The binder covers a surface of the bacterial hydrogenase maturation factor HypA that is part helix and part strand, taking in helical residues near the N-terminus and strands running toward the C-terminus. It is a nanobody, numbered sequentially along its chain, as is the target. All structures and effects described here are computed, and none has been confirmed by experiment.

Target sequence: MHEVGITRSIIEIAERSARDQGASKILSVTVEIGALSGVMAEAVEFCFEACSCGTFLEGATLIIEQIAGRGRCRECGTEAAIDTFTFACPACGEFALDRLQGDELRIREMEID

Starting nanobody: QVQLQESGGGLVQAGGSLRLSCAASGSLSGFSEPGWYRQAPGKEREFVATITRGGSTNYADSVKGRFTISRDNAKNTVYLQMNSLKPEDTAVYYCAVAEIVDLERGIELIYWGQGTQVTVSS

The predicted pose of the binder on its target:
């Protein structure tokens, strides 16, 4: 149900944004989901059709762009690909990785009619 | 609602420099991370650079060492200094910000400027 709640909130936000622009129909919505966000893109895709029924997004195309995790070590400055199980810098071994990207949960753009 | 206006684009020869500006208006609430993106003819829009309120920066590999993002909080403006320009940098450059619109779930909405053309001739 985690992704159902996220999907419903995305739809509500998109509807509010489209309404503020004077529209009542959305043709597509592009969502960025980071690999480190804890949100499964496939689950959002699975929920979308049912959640969008009766809304401005009914019949709309959902586009998900997955954003890879990247980090930078505070100790040695190395930038590296990271996943949810990456705790130590792969170059120096220190527990000093700062996330540069991968936490995204964002409505990037939408196409309105 | 946030409104963004880019400026500073133009025609420049390869090896030259340009400085893009993005002026923001309106109030931002929640978390914001201004950035620059670009779209070349026939290609998808791609990430260029972002900067946090604290000044931490992130760059696409294709521009590292040549482009510098900065911000002036007093002027509510974000800059992109583009040096050593190549024809491959030719694109429409867009400013973008993200606003947190569902704080509980961490959902953000991205706002875009209208773009400024950068053309690099060989």
């Amino acid at each position: 149900m985690h992704e159902v709640g996220i999907t419903r909130s995305i739809i509500e936000i998109a509807e509010r944004s489209a309404r503020d622009q004077g529209a009542s129909k959305i043709l597509s919505v592009t969502v960025e989901i980071g690999a480190l966000s804890g949100v499964m893109a496939e689950a959002v895709e699975f929920c979308f059709e049912a959640c969008s029924c009766g809304t401005f997004l009914e019949g709309a195309t959902l586009i998900i762009e997955q954003i890879a995790g990247r980090g930078r070590c505070r100790e040695c400055g190395t930038e590296a690909a990271i996943d949810t199980f990456t705790f130590a810098c792969p170059a120096c071994g220190e527990f000093a990785l700062d996330r540069l990207q991968g936490d995204e949960l964002r409505i990037r753009e939408m196409e309105i009619d | 609602q946030v409104q963004l206006q880019e400026s500073g684009g133009g025609l420049v020869q390869a090896g030259g420099s340009l400085r893009l500006s993005c002026a923001a208006s309106g109030s931002l609430s929640g978390f914001s991370e201004p950035g620059w993106y670009r779209q070349a003819p026939g290609k998808e829009r791609e990430f260029v650079a972002t900067i946090t309120r604290g000044g931490s920066t992130n760059y696409a590999d294709s521009v590292k060492g040549r482009f510098t993002i900065s911000r002036d909080n007093a002027k509510n403006t974000v800059y992109l200094q583009m040096n050593s320009l190549k024809p491959e940098d030719t694109a429409v450059y867009y400013c973008a910000v993200a606003e947190i619109v569902d704080l509980e779930r961490g959902i953000e909405l991205i706002y875009w400027g209208q773009g400024t053309q950068v053309t690099v001739s060989s």

Mutations are always in the binder, and each trial is made on the running best and compared with it.

## Trial 1: D102->L and I110->Y

In CDR3, D102 hydrogen-bonds to target S9, while I110 packs against target R106 and R108 and pairs its backbone with target I107. The predicted effect of replacing both is negative. Y110 keeps these contacts and adds a hydrogen bond to target R106, but L102 only grazes the helix, and binder I107 loses target I10. Weaker helix contact may be responsible, though the two mutations cannot be separated.

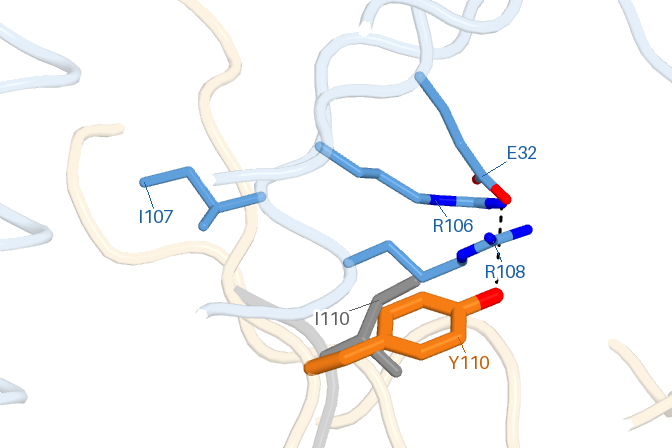
I110->Y beside target R106, I107 and R108, with the old side chain gray, the new one orange and target residues blue. Here and below, any dashes link polar atoms that lie close in one sampled model; some don't hold up in repeat predictions, and the text doesn't count them.

## Trial 2: R105->L and L109->H

Binder R105 lies against G5 and I6 of the target helix, and binder L109 against target I107. Here the predicted effect is strongly negative. H109 retains its contact, whereas L105 merely brushes the helix. Leucine may cover this patch poorly, or histidine may be too polar for its neighbour.

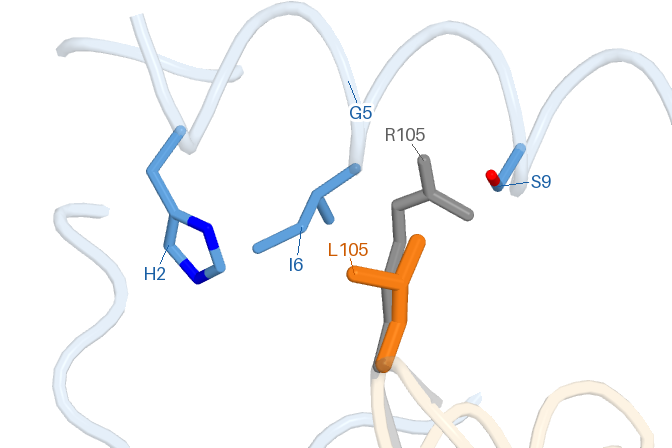
R105->L near target H2, G5, I6 and S9.

## Trial 3: D102->S and E108->K

D102 supplies a hydrogen bond to target S9; E108 pairs its backbone with target L105 and I107 and rests against R106. The pair has a negative predicted effect. Backbone pairing survives, but S102 loses the S9 bond and binder I107 again loses target I10. Placing lysine beside the target's arginine may also be unfavourable.

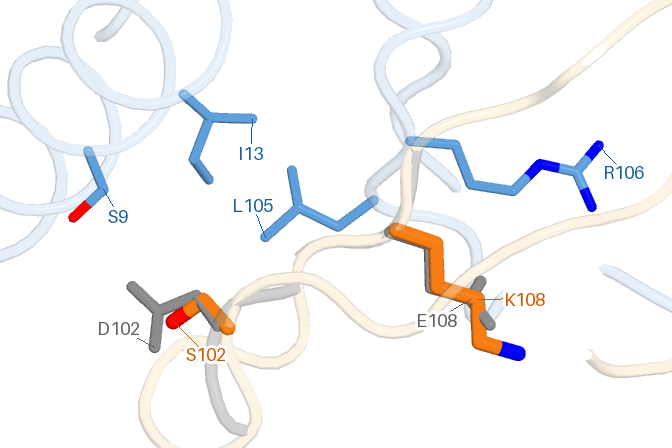
E108->K and D102->S with target S9, I13, L105 and R106.

## Trial 4: I107->N

Binder I107, in CDR3, sits among target I6, I10, I13 and L105, where helix meets strand. With asparagine, the predicted effect is strongly negative, and the complex cannot be placed reliably. An amide probably finds no hydrogen-bond partners among these hydrocarbon side chains.

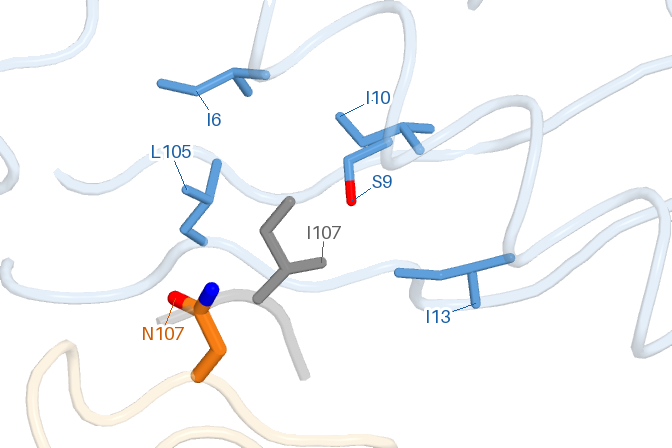
I107->N laid onto the earlier pose, among target I6, I10, I13 and L105.

## Trial 5: I107->E

The same isoleucine, with its four-sided hydrophobic surroundings, now becomes glutamate. A large negative effect is predicted, again without a dependable pose. Burying a charge here would likely cost even more lost hydration than burying an amide.

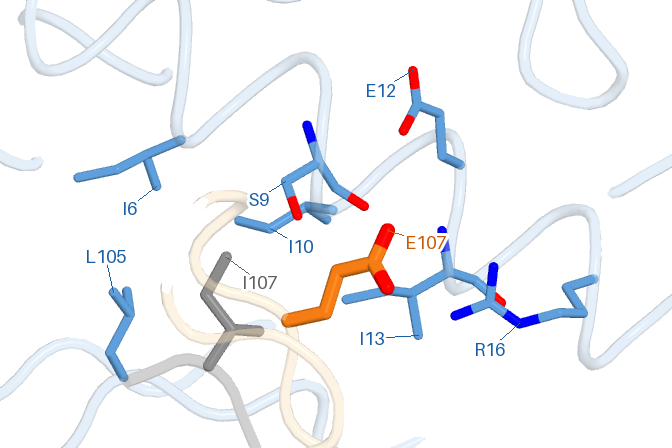
I107->E laid onto the earlier pose, near target I6, I10, I13 and L105.

## Trial 6: S56->I

S56, in CDR2, has no stable contact with the target. The predicted effect of isoleucine is positive, and this design becomes the running best. I56 packs against target D98, suggesting that the larger side chain reaches surface that serine leaves uncovered. Every later trial carries it.

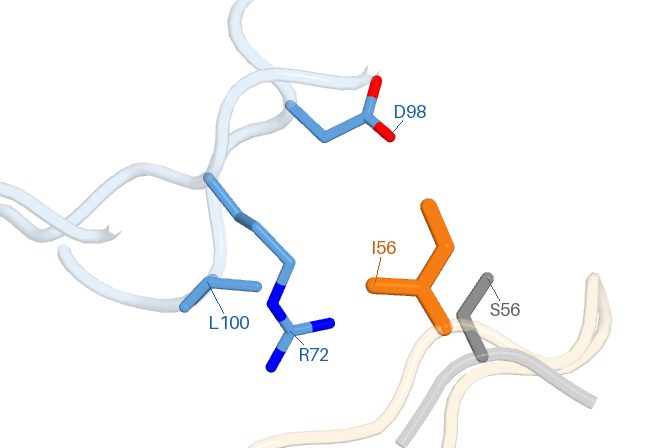
S56->I beside target R72, D98 and L100.

## Trial 7: I107->K and I110->P

Binder I107 occupies the hydrophobic patch, and I110 lies along the target strand. Together the mutations have a strongly negative predicted effect and leave no trustworthy pose. Either could suffice: lysine brings charge into the patch, and proline lacks the backbone NH used in strand pairing.

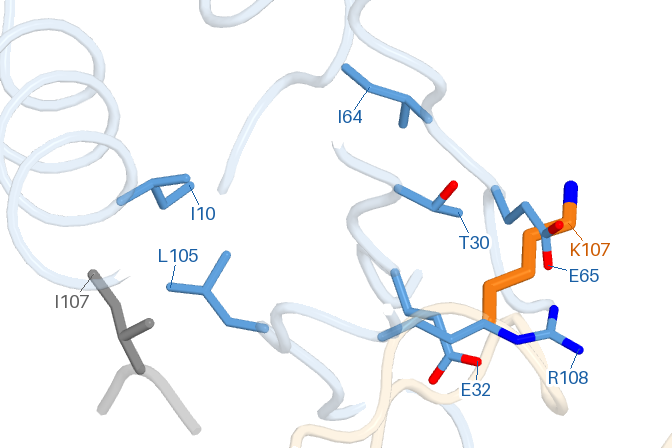
I107->K laid onto the earlier pose, with target I10, E32 and L105.

## Trial 8: A98->Q and I107->Y

A98, in CDR3, only skims target R106, while binder I107 is packed between helix and strand. Once more the predicted effect is strongly negative, with the pose unresolved. Tyrosine may be too bulky for the patch, although glutamine could also contribute.

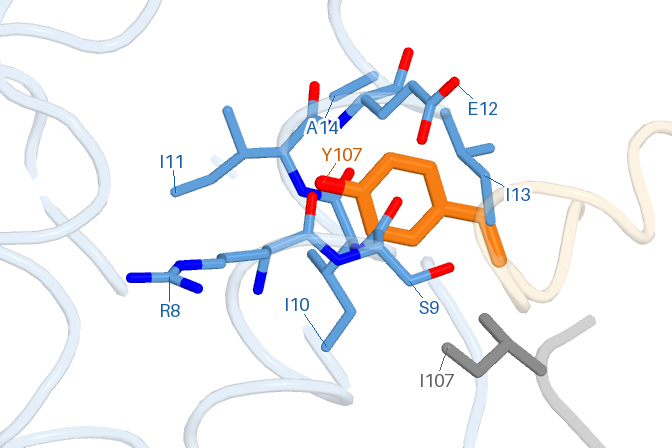
I107->Y laid onto the earlier pose, near target S9, I10 and I13.

## Trial 9: V101->Q

V101, in CDR3, rests on target I13. Glutamine gives a large negative predicted effect and no reliable placement of the binder. A compact nonpolar side chain probably suits this helical isoleucine better than a flexible polar one.

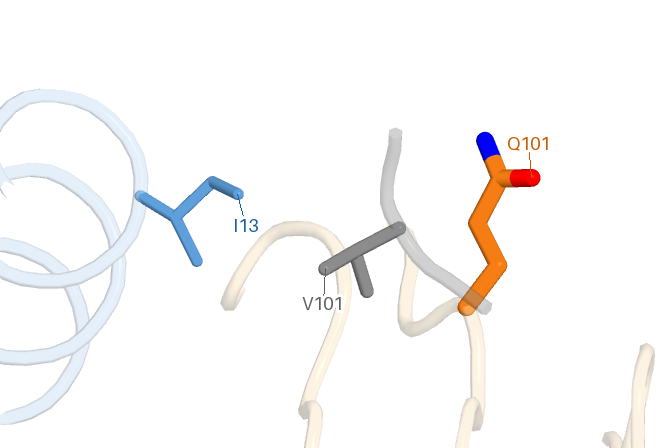
V101->Q laid onto the earlier pose, next to target I13.

## Trial 10: R105->Y

In the running best, R105 packs against target G5 and I6 and hydrogen-bonds to the G5 backbone. The predicted effect is essentially neutral, and the mutation is not kept. Y105 spreads over target H2, G5, I6 and S9, so broader packing may offset the lost hydrogen bond.

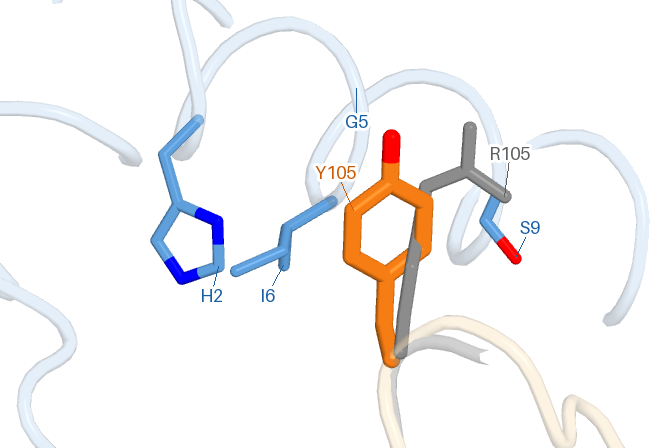
R105->Y against target H2, G5, I6 and S9.

## Trial 11: D102->E and L109->M

D102 bonds to target S9, and L109 touches target I107. Little net change is predicted, so the running best stays. E102 exchanges its bond for packing on target I13, and M109 also reaches target S17. Binder R105 shifts its hydrogen bond to S9 and binder E108 gains a salt bridge to target R106, but binder I107 loses target I6. Gains and losses appear to cancel.

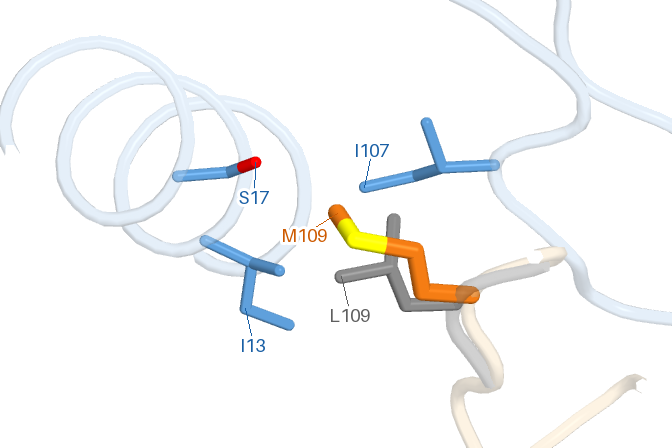
L109->M with target I13, S17 and I107.

## Trial 12: I107->A

Binder I107, which contacts target I6, I10, I13 and L105, is trimmed to alanine. The predicted effect is negative, though milder than in the other trials at this position. A107 touches only target L105. It presumably underfills the patch without introducing polarity or crowding.

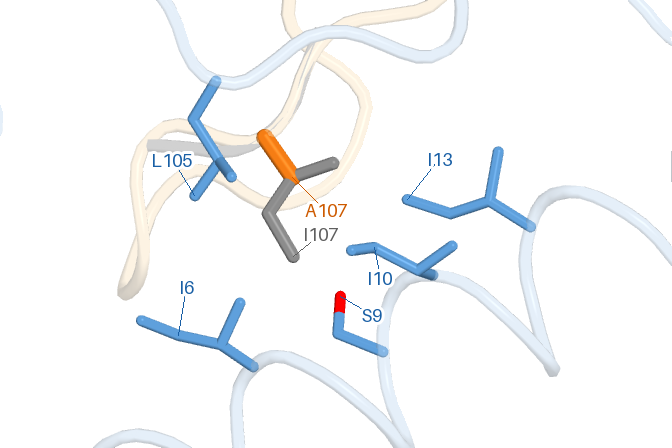
I107->A among target I6, I10, I13 and L105.

## Trial 13: N58->G

N58, in CDR2, packs against target L100 and hydrogen-bonds to Q101. Removing its side chain has a negative predicted effect. Glycine holds neither contact, which suggests that the asparagine helps secure this part of the interface.

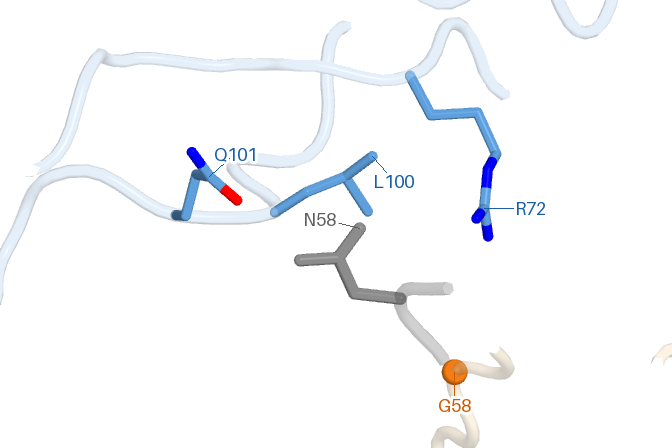
N58->G near target R72, L100 and Q101.

## Trial 14: E33->W and T57->D

E33, in CDR1, forms a salt bridge with target R106 but also lies near the like-charged target E104. T57, in CDR2, makes a backbone hydrogen bond to target R72. The predicted effect is strongly negative, and no convincing pose emerges. Loss of the salt bridge, tryptophan's bulk or the new charge at 57 could each be involved.

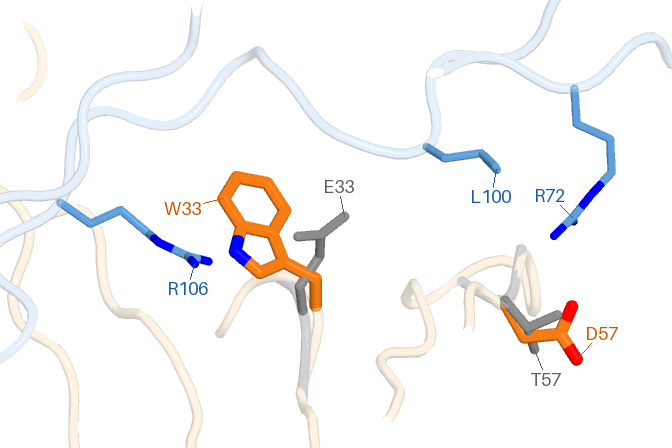
E33->W and T57->D laid onto the earlier pose, with target R72, L100 and R106.

## Trial 15: L109->G and I110->L

Both residues lie along the target strand, L109 against I107 and I110 against R106 and R108. For this pair the predicted effect is strongly negative, leaving the pose uncertain. Glycine removes packing and adds flexibility, while leucine lacks the beta branching that favours strands; either might loosen the backbone pairing.

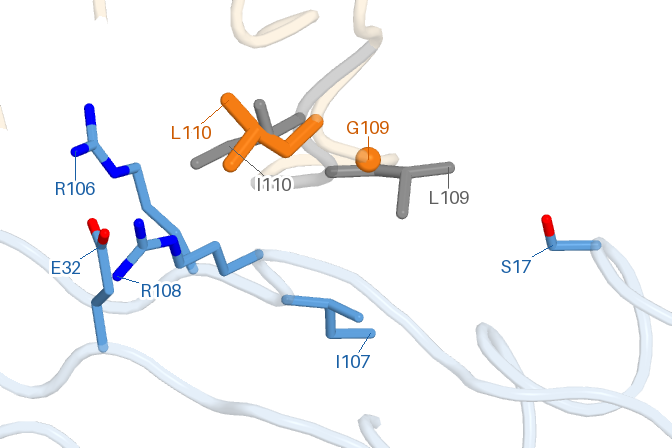
I110->L and L109->G laid onto the earlier pose, along target R106, I107 and R108.

## Trial 16: P34->M and R105->Y

P34, in CDR1, makes no lasting target contact, and R105 lies on target G5 and I6. The predicted effect is positive, and both mutations are kept. Y105 covers the same helical residues as in trial 10, while M34 still makes no steady contact. Framework R45 gains a salt bridge to target E109, and binder E33 is no longer close to target E104. Since tyrosine alone is neutral, methionine appears to matter, alone or in combination, perhaps by adjusting the binder's conformation; direct contacts do not explain it.

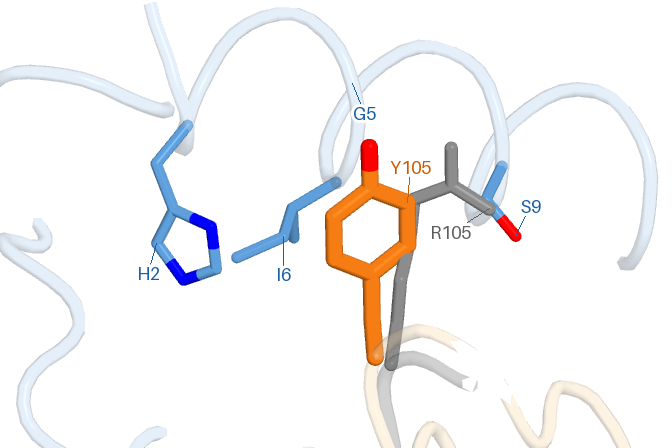
R105->Y beside target H2, G5, I6 and S9.

## What the target wants

The best design overall carries P34->M, S56->I and R105->Y. Its modelled interface is confident, and it is predicted to be far better than the start.

Final nanobody: QVQLQESGGGLVQAGGSLRLSCAASGSLSGFSEMGWYRQAPGKEREFVATITRGGITNYADSVKGRFTISRDNAKNTVYLQMNSLKPEDTAVYYCAVAEIVDLEYGIELIYWGQGTQVTVSS

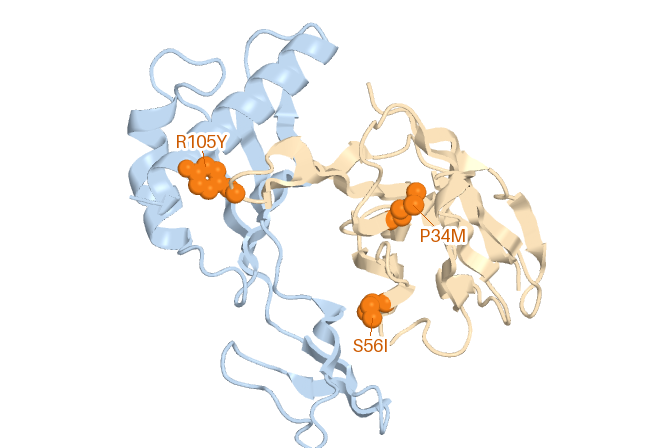
The final complex, with the target pale blue, the binder pale orange and side chains that differ from the start as orange spheres.

The predictions favour a hydrophobic centre: isoleucine at binder 107, filling the space among target I6, I10, I13 and L105, and valine at 101 against target I13. Polar replacements fare badly at both, and shrinking 107 also costs. Binder 108 to 110 lie along the target strand, where the favoured designs keep backbone pairing and nonpolar side chains at 109 and 110. Pairs of mutations that put glycine or proline there fare poorly.

Around this centre, the predictions favour isoleucine at binder 56 against target D98 and asparagine at 58 for target L100 and Q101. Binder 105 accepts arginine or tyrosine over the helix, with tyrosine doing best alongside methionine at 34. Keeping acidic residues at binder 33, 102 and 108 is the cautious choice, although each is tested only together with another mutation.